Target, bacterial peptidoglycan-associated lipoprotein: MQGYLQNEIGDRVYFETNKHNINSAAAFILESQANWLNSTPGFQIIIEGHCDERGTREYNLALGERRANSVKEFLVSLGVDSGRITTISYGKERPAADGSTSESWAENRRSVTVVGSE

Starting design, a 69-residue minibinder: SEEEDAEEEERVFELAVPLARRFLAERGSGGPVDDLAAEFVRANRGLIESPDQADVFDLALRYVHKLLQ

In silico complex, binder last:
């Protein structure tokens, strides 16, 4: 299931610096995730929130949680049962890309949908 | 610059966190967090100079609220 999500739908969405809003690119991916989730019941998902390296751990923990909750709210608005969704924030502790470049930071400002246990 | 904006938002967060703690202590933390965050932002609108700062106050309230869970 995680492979299908990653390869066929898209498992992650991206944010601008210090933002948690769902932009049009993110909305496109999340609409596809919601369609899949609504057609495939019986499992849970975890929505991870992530940040780039800048700022304190505390601030980024808070921002990551807000990003994960923005994604959850969007999926729920598309009919996904809120009971299927758990949010977690990793703040800046789990970078997808290393380095102090604008490209690495953009890759790290993200939310990742993870297929959890049944 | 992007770095100056990030530093400013972090500074506002640090100022907003103790206000959020006091707000929840006085008001109570029950009810939907979306409503509490909106109330907190409104209660502090005199300190908020931009929509970006309003978002930081909202963030601080939700952060403190989660810690109290």
């Amino acid at each position: 299931m995680q492979g299908y999500l990653q390869n066929e739908i898209g498992d992650r969405v991206y944010f601008e610096t210090n933002k948690h809003n769902i932009n049009s690119a993110a909305a496109f991916i999340l609409e596809s995730q919601a369609n899949w989730l609504n057609s495939t019941p019986g499992f849970q998902i975890i929505i991870e929130g992530h940040c780039d390296e800048r700022g304190t751990r505390e601030y980024n923990l808070a921002l990551g949680e807000r990003r994960a909750n923005s994604v959850k709210e969007f999926l729920v608005s598309l009919g996904v049962d809120s009971g299927r969704i758990t949010t977690i924030s990793y703040g800046k502790e789990r970078p997808a890309a290393d380095g102090s470049t604008s490209e690495s930071w953009a890759e790290n400002r993200r939310s990742v949908t993870v297929v959890g246990s049944e | 610059s992007e770095e100056e904006d990030a530093e400013e938002e972090e500074r506002v967060f640090e100022l907003a966190v103790p206000l959020a703690r006091r707000f929840l202590a006085e008001r109570g933390s029950g009810g939907p967090v979306d409503d509490l965050a909106a109330e907190f932002v409104r209660a502090n609108r005199g300190l908020i100079e931009s929509p970006d700062q309003a978002d930081v106050f909202d963030l601080a309230l939700r952060y403190v609220h989660k810690l109290l869970q």

The site comprises a helical face of the target, including E58, Y59, A62, L63, E65 and R66, and loops at T17 to H20 and R54 to T56. The binder meets it with helices 1 and 3. All structures are predicted, and every binding outcome is computed from them rather than measured. Each step is compared with the reference, the best design up to that point.

## Step 1: position 2

The mutation is E to D at position 2, in helix 1, where glutamate hydrogen-bonds to target T17 and forms a salt bridge with target R54. Predicted binding is about the same, and E2 stays. The shorter aspartate only grazes T17, suggesting that these contacts contribute little here.

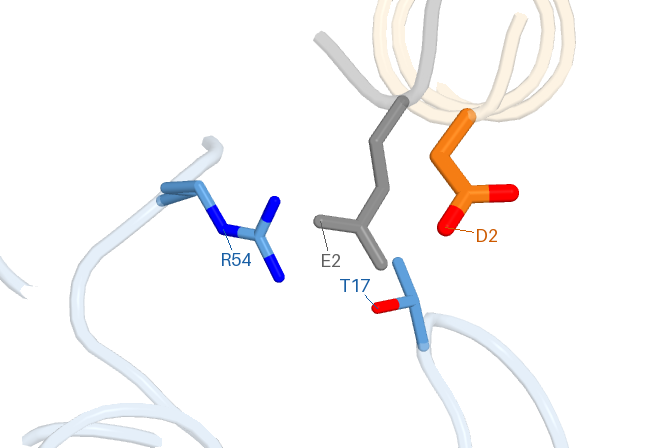
E to D at position 2, with the old side chain gray, the new one orange, and target T17 and R54 blue. Here and below, any dashes link polar atoms that lie close in one sampled model; some don't hold up in repeat predictions, and the text doesn't count them.

## Step 2: position 3

Neighbouring binder E3 only brushes target R54 and W105. With E to D at position 3, predicted affinity is essentially unchanged, so the reference stands. Aspartate forms a salt bridge with R54, perhaps too exposed to water to add much.

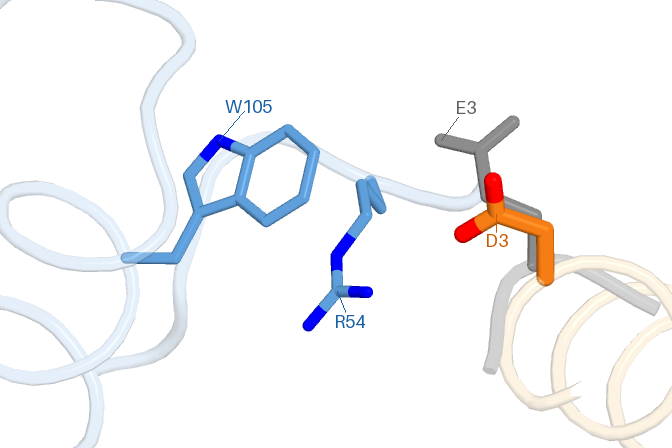
E to D at position 3, with target R54 and W105.

## Step 3: position 3

E to P at position 3 replaces the same loosely engaged glutamate. The mutation is predicted to be neutral and is not kept. Proline grazes target R54, and the backbone of binder S1 gains a hydrogen bond to it, possibly offsetting lost packing between binder E2 and target T17.

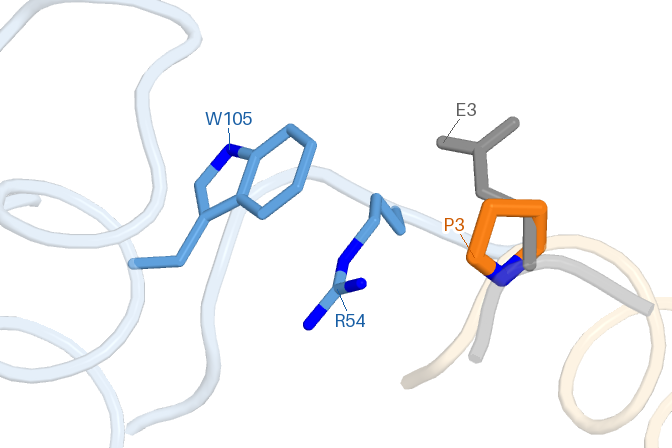
E to P at position 3, beside target R54 and W105.

## Step 4: position 59

In helix 3, L to Q at position 59 replaces a leucine nestled among target Y59, A62, L63 and R66. The variant is predicted to bind worse, and leucine stays. It cannot be placed reliably on the target, but a polar amide probably suits this largely nonpolar patch poorly.

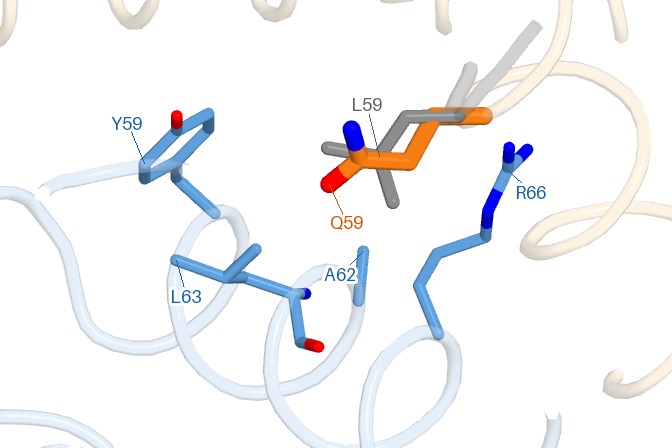
L to Q at position 59, with target Y59, A62, L63 and R66.

## Step 5: position 63

Binder Y63, one turn along, hydrogen-bonds to target E58 and lies against E58 and A62. Y to S at position 63 brings a large predicted loss and is rejected. The modelled binding arrangement is uncertain; serine presumably lacks the bulk and reach to replace tyrosine.

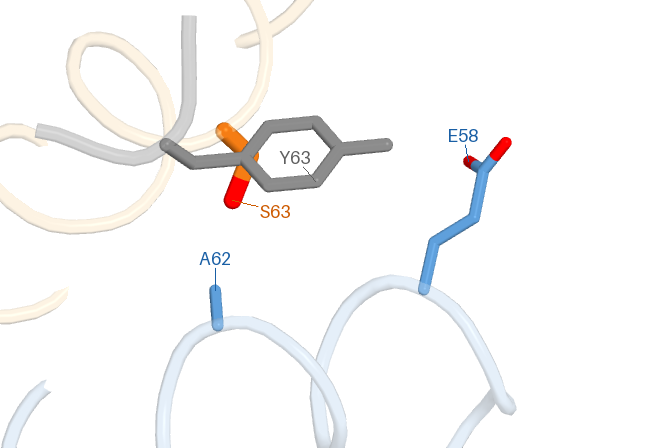
Y to S at position 63, with target E58 and A62.

## Step 6: position 9

E to N at position 9 alters a helix 1 residue that touches and hydrogen-bonds to target N18. This is predicted to improve binding, and the variant becomes the reference. Asparagine rests against target Y59 instead, while binder E2 loses its packing with target T17. A shorter, neutral side chain may fit better beside the aromatic ring.

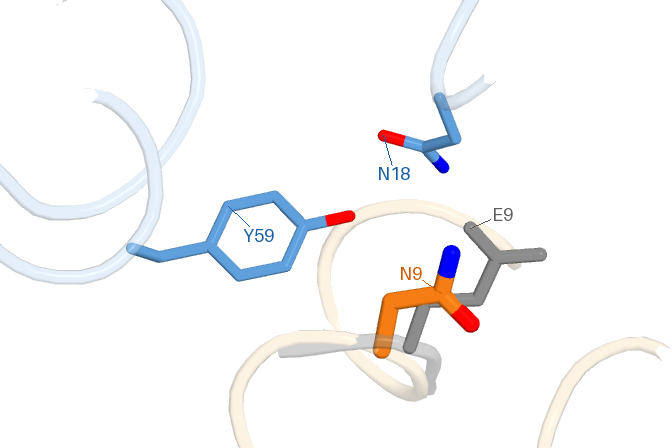
E to N at position 9, near target N18 and Y59.

## Step 7: position 66

Binder K66, in helix 3, lies against target E65 and forms a salt bridge with it. With K to H at position 66, predicted affinity is lower, so lysine remains. Histidine makes no lasting contact, although binder E2 regains its packing with target T17. Shorter and mostly uncharged, histidine is probably a poor partner for E65.

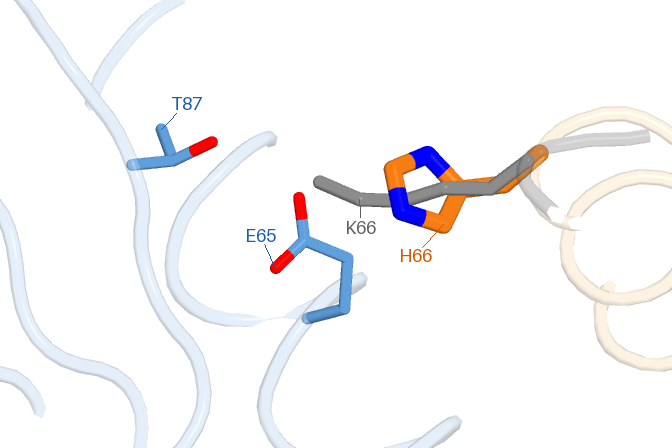
K to H at position 66, with target E65 and T87.

## Step 8: position 66

K to V at position 66 swaps the same partner of target E65 for a small nonpolar residue. The variant is predicted to bind worse and is set aside. Valine also has no stable contact, so both replacements point to the value of a long, positive side chain.

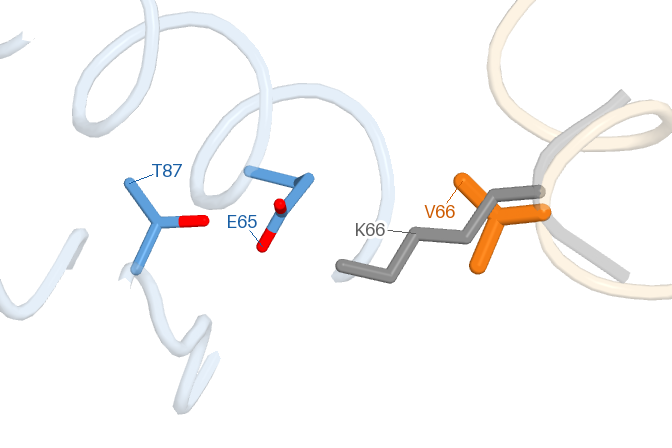
K to V at position 66, beside target E65 and T87.

## Step 9: position 6

A to L at position 6 enlarges a helix 1 residue that scarcely reaches target N18. The result is a large predicted gain, and L6 joins N9 in the reference. Leucine packs against target R54 and Y59. Binder E2 and N9 also gain packing with target T17 and N18, respectively, and binder D55 gains a hydrogen bond to target H20. Leucine likely fills vacant space and helps seat the wider interface.

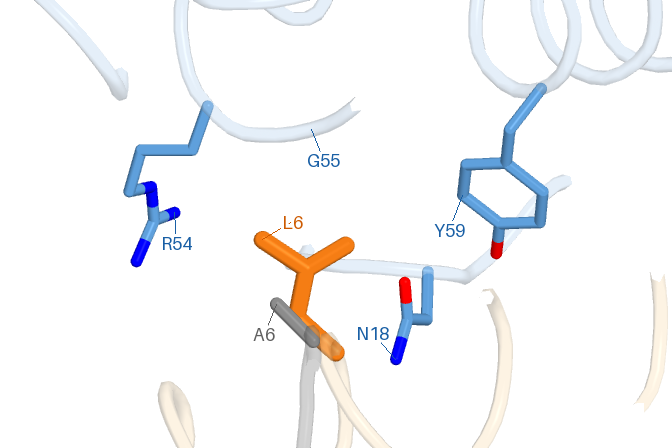
A to L at position 6, with target N18, R54, G55 and Y59.

## Step 10: position 5

Adjacent binder D5 makes only glancing contact with target N18. D to P at position 5 is predicted to impair binding severely and is discarded. Proline likewise skims N18, while binder E2 loses its salt bridge to target R54. That bridge seemed dispensable in step 1, so a likelier cause is that proline, lacking a backbone amide hydrogen, disturbs helix 1.

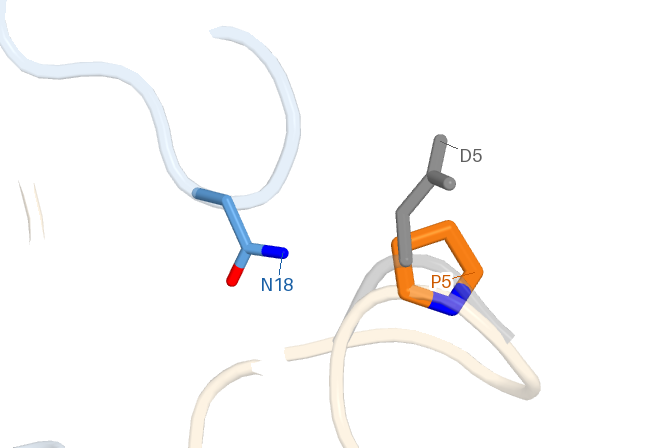
D to P at position 5, near target N18.

## Step 11: position 63

Y to V at position 63 replaces the tyrosine that contacts target E58 and A62. Predicted affinity is far lower, and tyrosine stays. Valine reaches only A62; binder D55 also loses its hydrogen bond to target H20, and binder L59 its packing with target Y59. A small nonpolar contact appears insufficient to hold helix 3 in position.

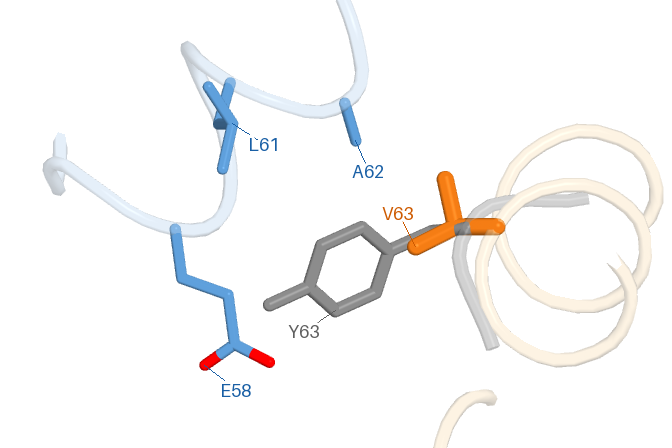
Y to V at position 63, with target E58, L61 and A62.

## Step 12: position 10

In the reference, E10 of helix 1 hydrogen-bonds to the backbone of target G55 and T56 and touches G55 and Y59. E to G at position 10 leaves predicted binding about level and is not adopted. Glycine has no persistent contact, suggesting that glutamate's interactions barely repay the cost of partly burying its charge.

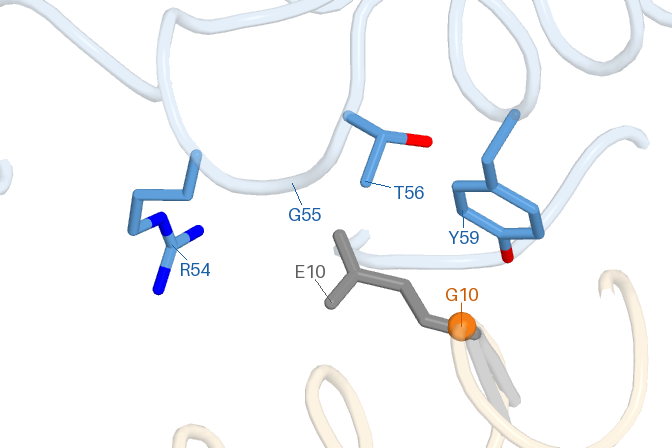
E to G at position 10, with target R54, G55, T56 and Y59.

## Step 13: position 13

F to W at position 13 enlarges a helix 1 ring that sits against target E58, Y59 and A62. The outcome is a predicted loss, and phenylalanine is retained. Tryptophan keeps those partners, but binder N9 loses packing with target N18 and Y59, and binder E10 with target G55. The bigger ring may push its neighbours away from the target.

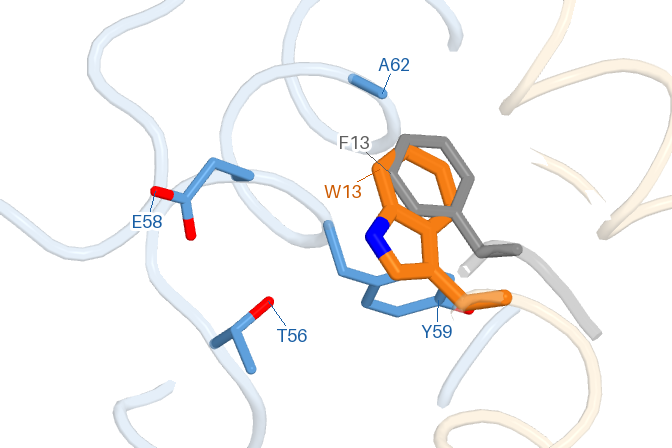
F to W at position 13, with target T56, E58, Y59 and A62.

## Step 14: position 10

E to V at position 10 replaces the glutamate bonded to the target backbone at G55 and T56. The variant is predicted to bind better and becomes the reference. Valine gives up those bonds and rests against target Y59. Since glycine brings no predicted gain, the benefit probably requires nonpolar packing or better helix support, beyond removal of the charge.

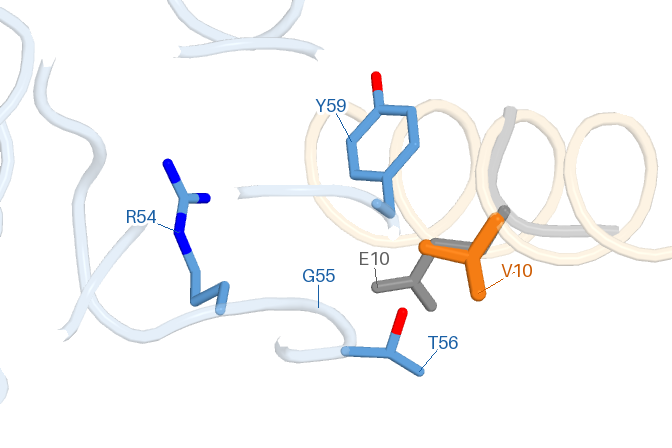
E to V at position 10, beside target R54, G55, T56 and Y59.

## Step 15: position 55

Binder D55, in helix 3, touches and hydrogen-bonds to target H20. D to A at position 55 makes little difference to predicted affinity, and aspartate stays. Alanine holds no steady contact, implying that the H20 interaction is of small net value.

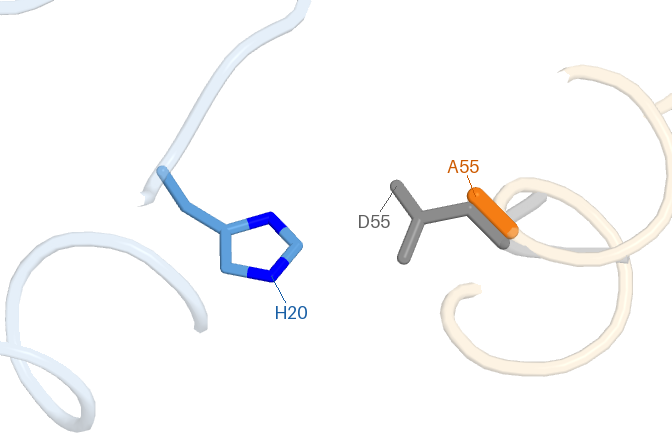
D to A at position 55, near target H20.

## Step 16: position 63

Y to K at position 63 exchanges the ring lying on target E58 and A62 for a flexible, positive chain. This is predicted to impair binding and is not kept. Lysine forms a salt bridge with E58, but the ring's packing disappears, as does the hydrogen bond from binder D55 to target H20. The charge pair may explain why the predicted loss is milder than with serine or valine.

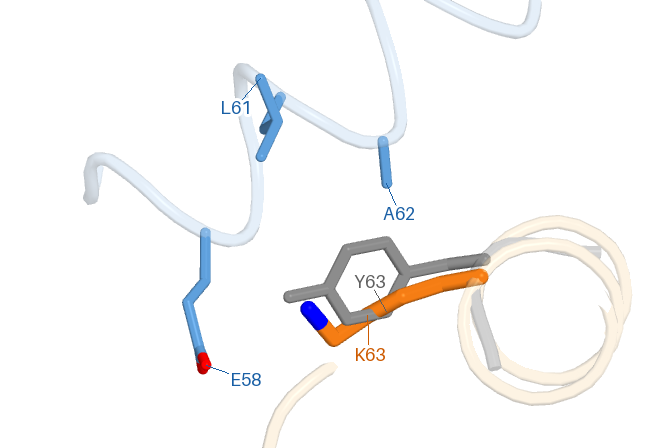
Y to K at position 63, with target E58, L61 and A62.

## Final design and site preferences

The best-ranked design is: SEEEDLEENVRVFELAVPLARRFLAERGSGGPVDDLAAEFVRANRGLIESPDQADVFDLALRYVHKLLQ

It carries A to L at position 6, E to N at position 9 and E to V at position 10. It is predicted to bind far better than the start, with a confidently modelled interface.

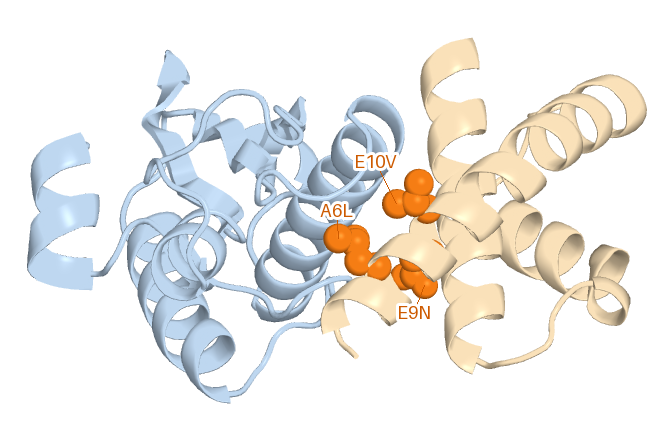
The final complex, with the target pale blue, the binder pale orange, and side chains that differ from the start as orange spheres.

On binder helix 1, the predictions favor uncharged side chains around target Y59: leucine at position 6, reaching target R54, asparagine at 9, valine at 10 and phenylalanine at 13. On helix 3, they favor leucine at 59 for the nonpolar patch, tyrosine at 63 for target E58 and A62, and lysine at 66 opposite target E65. The polar contacts tested at binder positions 2, 3 and 55 appear to matter little. The predictions argue against proline at 5, tryptophan at 13, glutamine at 59, losing the ring at 63, and giving up length and positive charge at 66.